# Side-chain swaps in a minibinder for chorismate mutase

The target is chorismate mutase from an Alphaproteobacteria bacterium.

Target sequence: MKELTPLRKKIDALDDQIIDLLGQRLGIIHEVSVIKAQQDIAPVLEDRVIQVRERAVQRAVALGYDADFIRGLYQDLIDYSCHVEQSYKDKNNKALHIQKDQA

Starting binder: SKSRREKLAEFALKFIRVVRRNIKKPPGELRDIMLDAADELARELGGEDDPVYKEFKEALKEEIKKRKGVTAHEVYEIVFDVYVRLQAQ

A model of the two together, with the target as the first chain:
Amino acid sequence: MKELTPLRKKIDALDDQIIDLLGQRLGIIHEVSVIKAQQDIAPVLEDRVIQVRERAVQRAVALGYDADFIRGLYQDLIDYSCHVEQSYKDKNNKALHIQKDQA
Amino acid sequence: SKSRREKLAEFALKFIRVVRRNIKKPPGELRDIMLDAADELARELGGEDDPVYKEFKEALKEEIKKRKGVTAHEVYEIVFDVYVRLQAQ
């Protein structure tokens, strides 16, 4: 199995990079959540979800990758991002509701 | 001039960006980086005299200092919890 060890190390390095990029993407979702809370914008826009997902699929198809695989992957990413944005919206609404009731 | 609401959002956004630039740092190191970043951002944005930036900086530092280390996820949650609390005041 000596021939597999260096390939497994390369895969591990690529997987680390994937996780780092997902972390960067999530950080941007947190920035978006602050802006949406400040501007009272809804956290989930269905048209935007479709646009983001299908853009990734189009790029993947152009590179020869399986469309259904990439669509599923990006749907999971988007679902998590929408969950984060909704959680922030819920926290912000609760805070404003409590402030209003006490005034 | 900027409103309190605008100042709080501005600080929160810039603070989150520091986390993103340091996402690979171990939790102990990230803690110290973010404590320094809070001070630096308040200084850059408001100098000596802006009570809103000072208030946000102090609230963030108070929450972060309670911990021996912080992950990026924990810092994101702290920033937003403090932002929401101060926005409601």

Every structure here is a model, and every gain, loss or tie is computed rather than measured.

## 1. What does reversing the charge at position 77 do?

The starting binder is our first baseline. This mutant swaps E to K at position 77, in helix 4, where the glutamate only grazes the target's Y88.

The swap is predicted to impair binding. K77 finds no lasting partner, and the binder's F80 and V84 shift their contacts, with F80 leaving the target's V34 and A37. Repulsion from the target's nearby K91 may be responsible.

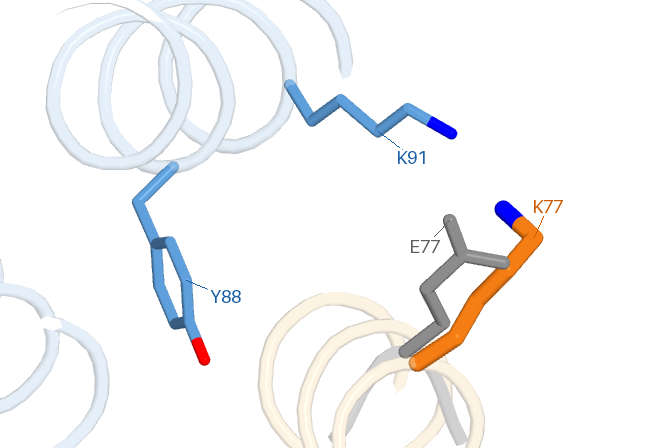
E to K at position 77 near target Y88 and K91, with the old side chain gray, the new one orange and target residues blue. Throughout, dashed lines are the polar contacts of just the one model drawn; the text counts only contacts that most of the models share.

## 2. Can the binder's charges be rearranged?

The swaps are R to E at position 17, K to A at 24, Y to R at 76 and Q to E at 89. In the baseline, R17 and K24 form salt bridges with target E31 and D20, Y76 rests on target G27 and H30, and Q89 has no stable contact.

This mutant is far inferior by the score, and its placement on the target is uncertain. An acid facing E31 is a plausible culprit, though any of the four swaps could contribute.

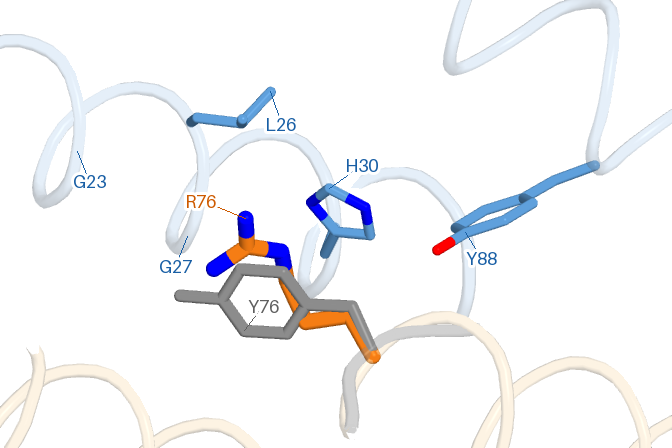
Y to R at position 76, overlaid on the baseline pose near target L26, G27 and H30.

## 3. What if the end of helix 1 and the following loop change?

Here we swap L to V at position 13, R to Y at 20, I to V at 23 and K to E at 24. L13 lies against target E31, V34 and I35. R20 touches target Q24, G27 and I28 and pairs with E31, while I23 meets G23 and K24 pairs with D20.

Predicted binding is essentially unchanged. V13 loses I35 and E24 loses the salt bridge, but Y20 hydrogen-bonds to E31, V23 adds D20, and the binder's Y76 gains G23 and L26. These changes may cancel out, and the baseline stays.

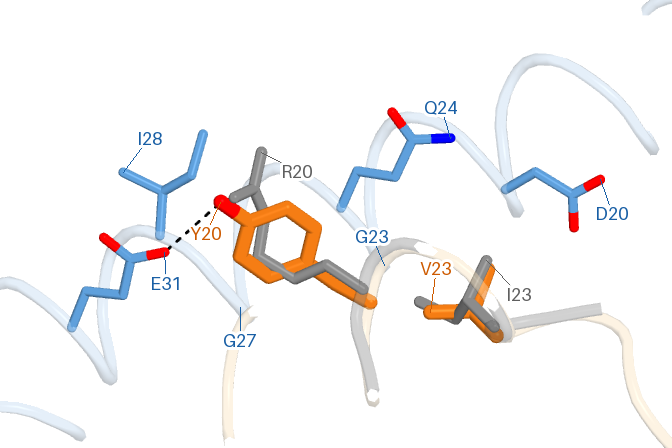
R to Y at position 20 and I to V at 23, beside target D20, G23, Q24 and E31.

## 4. How do bulkier residues fare alongside a lysine at 17?

This mutant swaps A to I at position 12, R to K at 17, Y to W at 76 and A to R at 88. The two alanines touch target V34 and A95, R17 pairs with E31, and Y76 covers G27 and H30.

Binding is predicted to be severely impaired, and no reliable pose emerges. Larger residues may not fit where the alanines sit, but the cause cannot be isolated.

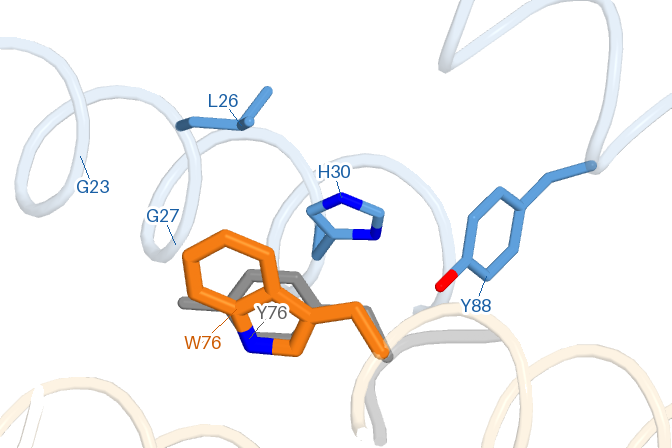
Y to W at position 76, with target L26, G27 and H30.

## 5. What happens when helix 4 becomes more hydrophobic?

The swaps are L to I at position 41, H to F at 73, Y to F at 83 and V to I at 84. Neither L41, in helix 2, nor H73 holds a contact with the target. Y83 touches target V34, and V84 touches N92.

The mutant is superior by the score and becomes the baseline. F73 reaches target L26, F83 adds Q38, I84 keeps N92, and I41 stays off the interface. The binder's Y76 also gains G23 and L26. Better burial of the nonpolar L26 is a likely contributor, although the credit belongs to the set.

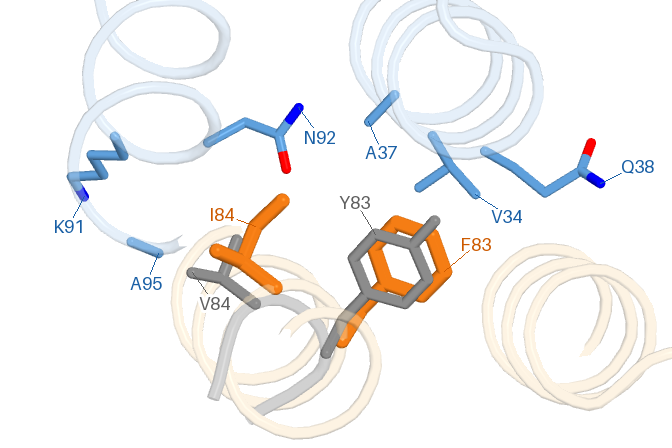
V to I at position 84 and Y to F at 83, near target V34, Q38 and N92.

## 6. Can bulk move from one position to another?

We swap L to V at position 13, V to A at 19, Y to W at 76 and F to V at 80. L13 touches target E31, V34 and I35, while V19 has no steady partner. Y76 covers target L26, G27 and H30 and hydrogen-bonds to the G23 backbone. F80 meets S33, V34 and Y88.

Together these are predicted to improve binding, and all four enter the baseline. W76 covers the same three residues without the hydrogen bond. V13 keeps only E31 and V80 only Y88, while the binder's I84 gains Y88 and K91. Glycine has no side chain, so the hollow at G27 may suit a broad ring, and shrinking position 80 may let helix 4 settle.

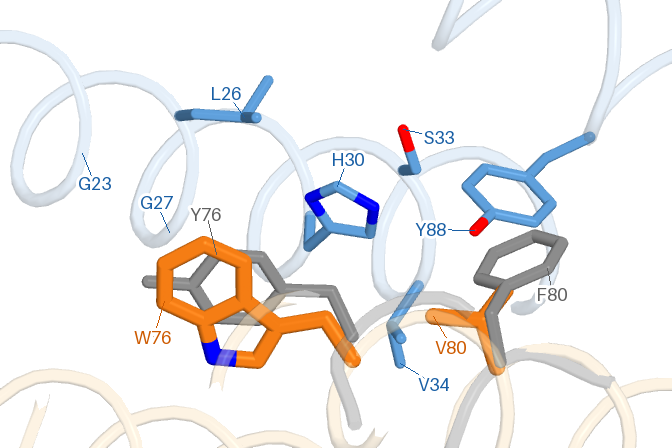
Y to W at position 76 and F to V at 80, with target L26, G27, H30 and Y88.

## 7. What if two arginines are replaced together?

The swaps are R to A at position 5, R to Y at 20, I to Q at 23 and Q to A at 89. R5 hydrogen-bonds to the backbone of target A37 and Q38 and pairs with D40. R20 bonds to target Q24 and E31, I23 touches G23, and Q89 brushes Q99.

The score rates this mutant far inferior. A5 hardly reaches Q38, Y20 turns to H30, and the binder's W76 slips off L26 and G27. Y20 was tolerated in mutant 3, where it still held E31, so the trouble may be losing polar links at both ends of helix 1.

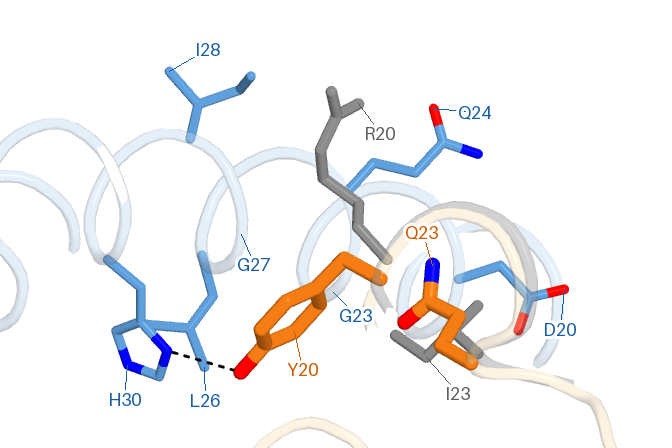
R to Y at position 20 and I to Q at 23, near target G23, G27 and H30.

## 8. What does a less positive helix 1 do?

This time we swap R to E at position 5, A to I at 9, and R to Q at both 17 and 20. R5 pairs with target D40, A9 sits against Q38, and R17 and R20 both pair with E31.

The prediction is a heavy loss of binding, with no dependable pose. Removing three positive partners for the target's acids probably matters, and I9 may add crowding.

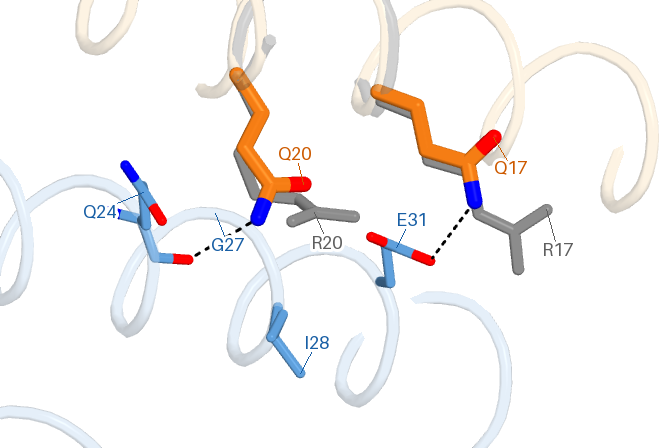
R to Q at positions 17 and 20, with target Q24, G27, I28 and E31.

## 9. How does an acid at 5 fare in different company?

The mutant swaps R to E at position 5, I to V at 16, K to L at 24 and Q to K at 89. R5 and K24 pair with target D40 and D20, I16 lies on H30 and E31, and Q89 skims Q99.

It is markedly inferior by the score and cannot be placed with confidence. E5 could repel D40 and V16 could leave a gap, but neither is tested alone.

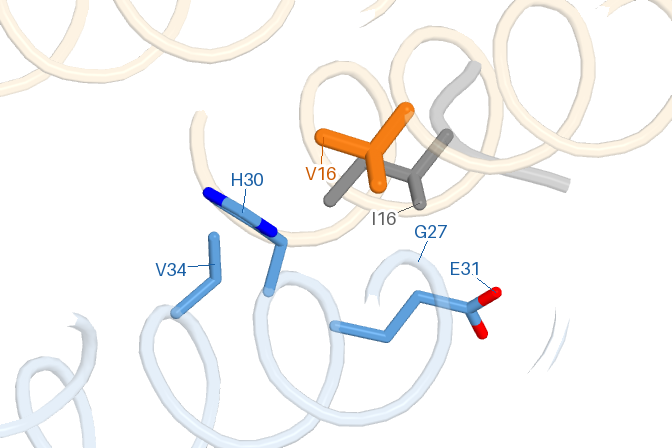
I to V at position 16, beside target G27, H30, E31 and V34.

## 10. What about a ring at 9 and an acid at 84?

The swaps are R to K at position 5, A to Y at 9, V to L at 80 and I to E at 84. R5 holds target A37, Q38 and D40, and A9 touches Q38. V80 meets target Y88, while I84 lies on Y88, K91 and N92.

These swaps are predicted to impair binding greatly. Y9 makes new hydrogen bonds to A37 and N92, and E84 pairs with K91 and K94. However, K5 drifts away from D40, and the binder's F83 loses V34 and Q38. The new bonds seem to come at the expense of the original fit.

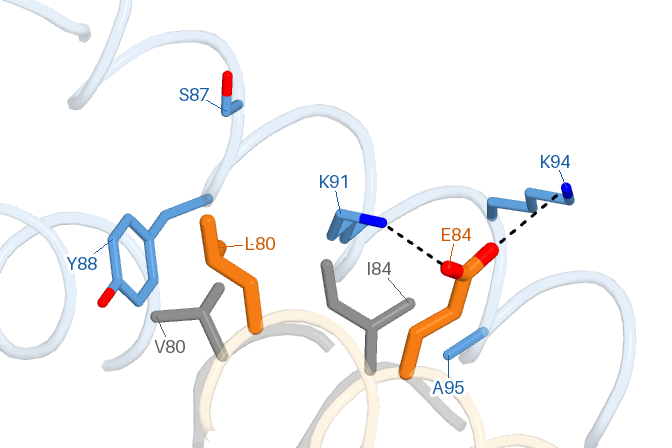
I to E at position 84 and V to L at 80, with the old binder overlaid on the new pose near target Y88, K91 and K94.

## 11. What does lysine at 5 do alone?

The only swap is R to K at position 5, where arginine bonds to the target backbone at A37 and Q38 and pairs with D40.

The score is about level, so R5 stays. K5 gives up the backbone bonds but keeps Q38 and the D40 salt bridge. Those bonds appear dispensable, and K5 alone does not explain mutant 10.

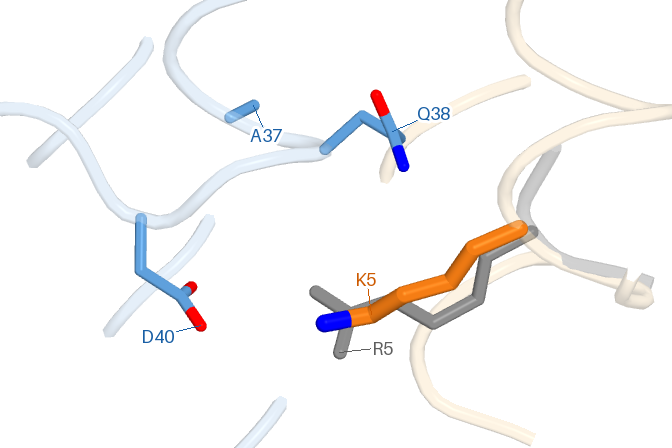
R to K at position 5, with target A37, Q38 and D40.

## 12. Can nonpolar contacts stand in for salt bridges?

We swap R to F at position 5, E to D at 6, K to I at 24 and I to F at 84. R5 and K24 pair with target D40 and D20, E6 grazes Q38, and I84 touches Y88, K91 and N92.

No real change in binding is predicted, and the baseline stands. Both salt bridges disappear, but F5 lies on A37 and Q38, D6 hydrogen-bonds to Q38, and F84 adds A37. These contacts may compensate for the lost charge pairs.

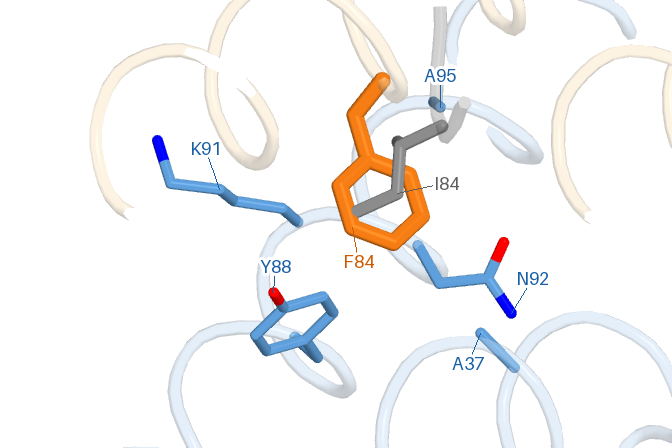
I to F at position 84, with target A37, Y88, K91 and N92.

## 13. What happens with a third arginine near target E31?

The swaps are V to R at position 13, K to R at 24, W to Y at 76 and V to L at 80. V13 touches target E31, K24 pairs with D20, W76 covers L26, G27 and H30, and V80 meets Y88.

This combination is inferior by the score. R13 pairs with E31, R24 keeps D20, Y76 bonds to G23 and L80 broadens its contacts. Meanwhile, the binder's R20 loses its bonds to Q24 and E31. R13 may simply displace R20, and partly undoing mutant 6 could also carry a cost.

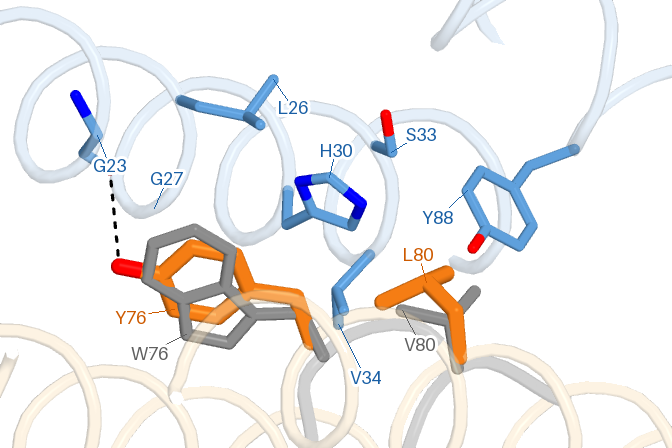
W to Y at position 76 and V to L at 80, near target G23, H30, V34 and Y88.

## 14. How does a more hydrophobic helix 1 fare?

This mutant swaps R to I at position 5, A to V at 12, R to L at 20 and I to V at 23. R5 pairs with target D40, A12 touches V34, R20 bonds to Q24 and E31, and I23 meets G23.

Predicted binding is badly impaired, and the pose is unresolved. As in mutant 7, both arginines are gone, and leucine cannot hydrogen-bond through its side chain. V12 may also be a tight fit.

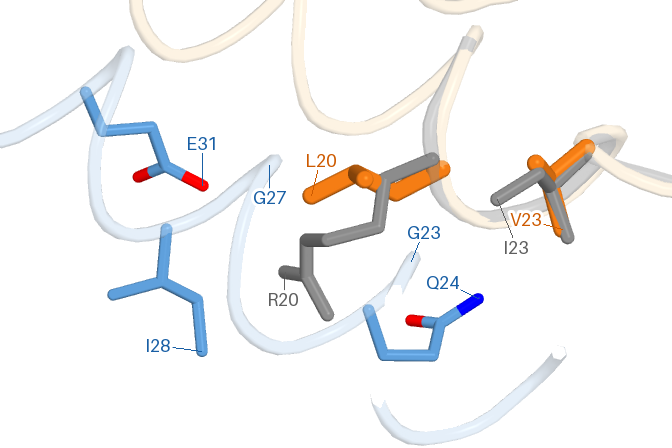
R to L at position 20 and I to V at 23, overlaid on the baseline pose near target G23, Q24 and E31.

## 15. Does one carbon matter at position 13?

The single swap is V to L at position 13, returning to the starting residue. The valine touches only target E31.

Leucine is predicted to improve binding and joins the baseline. It keeps E31 and regains V34 and I35, probably because its extra length reaches that nonpolar patch. Mutant 6 therefore seems to have gained despite its valine here.

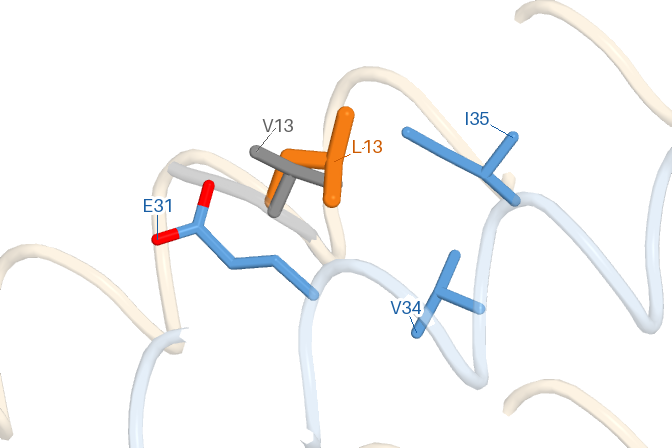
V to L at position 13, with target E31, V34 and I35.

## 16. What does an acid do at position 9?

We swap A to E at position 9, where the alanine sits against target Q38.

This one swap leaves the mutant far inferior by the score. E9 makes only glancing contact with V34, I35 and Q38. The binder's R5 loses D40, F73 loses G23 and V80 loses H30. A longer, charged side chain probably fits poorly here and disturbs the wider interface.

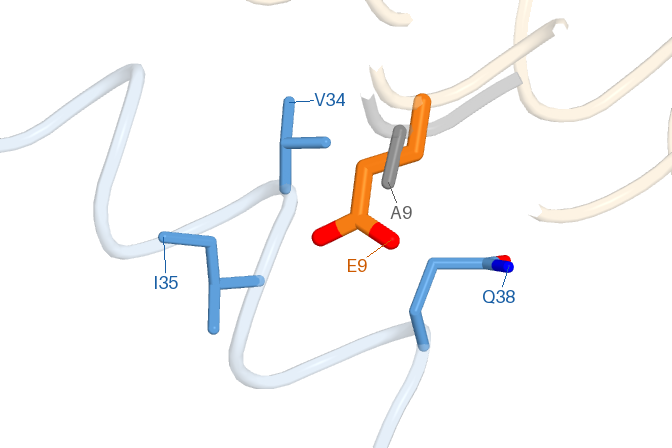
A to E at position 9, beside target V34, I35 and Q38.

## 17. Can position 13 take an aspartate amid other changes?

The swaps are E to Q at position 6, L to D at 13, E to D at 77 and A to I at 88. E6 brushes target Q38, and E77 brushes H30, Y88 and K91. L13 lies on target E31, V34 and I35, and A88 touches A95.

A steep loss of binding is predicted, with no trustworthy pose. D13 would put negative charge beside E31 and remove useful packing, though the other swaps may contribute.

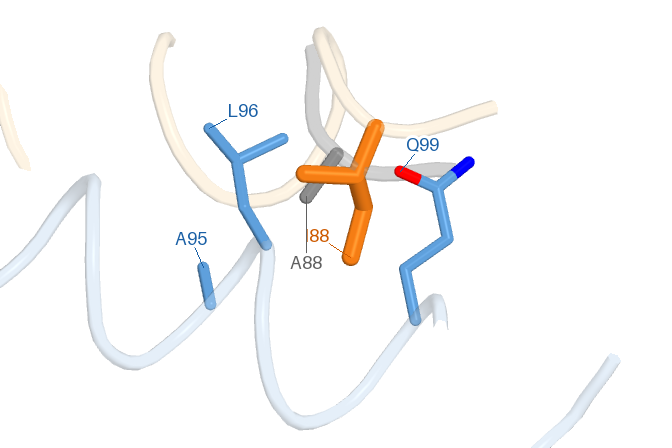
A to I at position 88, near target A95, L96 and Q99.

## What this target wants from a binder

The best design is mutant 15, far superior to the start by the score and with a confidently modelled interface. It carries I41, F73, F83 and I84 from mutant 5, plus A19, W76 and V80 from mutant 6.

Final binder: SKSRREKLAEFALKFIRVARRNIKKPPGELRDIMLDAADEIARELGGEDDPVYKEFKEALKEEIKKRKGVTAFEVWEIVVDVFIRLQAQ

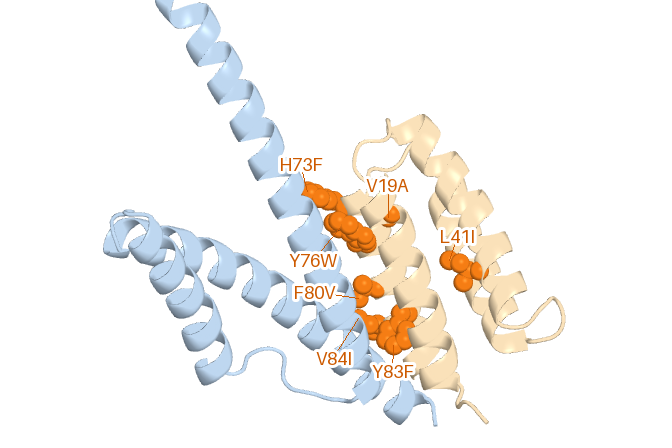
The final complex, with the target pale blue, the binder pale orange and side chains that differ from the start as orange spheres.

On the binder's helix 1, the predictions favor leucine at 13 against target V34 and I35, I16 against H30 and E31, and arginines at 17 and 20 around E31. Position 9 does best as alanine. So do 12 and 88, the latter on helix 4, although larger residues there appear only in combinations. Position 5 accepts arginine or lysine opposite target D40. That salt bridge and the one from binder K24 to target D20 appear replaceable when other contacts compensate.

On helix 4, they favor nonpolar side chains, supported as groups rather than singly. F73 and W76 cover the target from G23 to H30, a compact V80 meets H30 and Y88, F83 lies on V34, A37 and Q38, and I84 meets Y88, K91 and N92.

They disfavor glutamate at 9 and lysine at 77 and, less certainly, acids at 5, 13 or 17 or losing R5 and R20 together. A new salt bridge is no assurance of better predicted binding when existing contacts give way to it.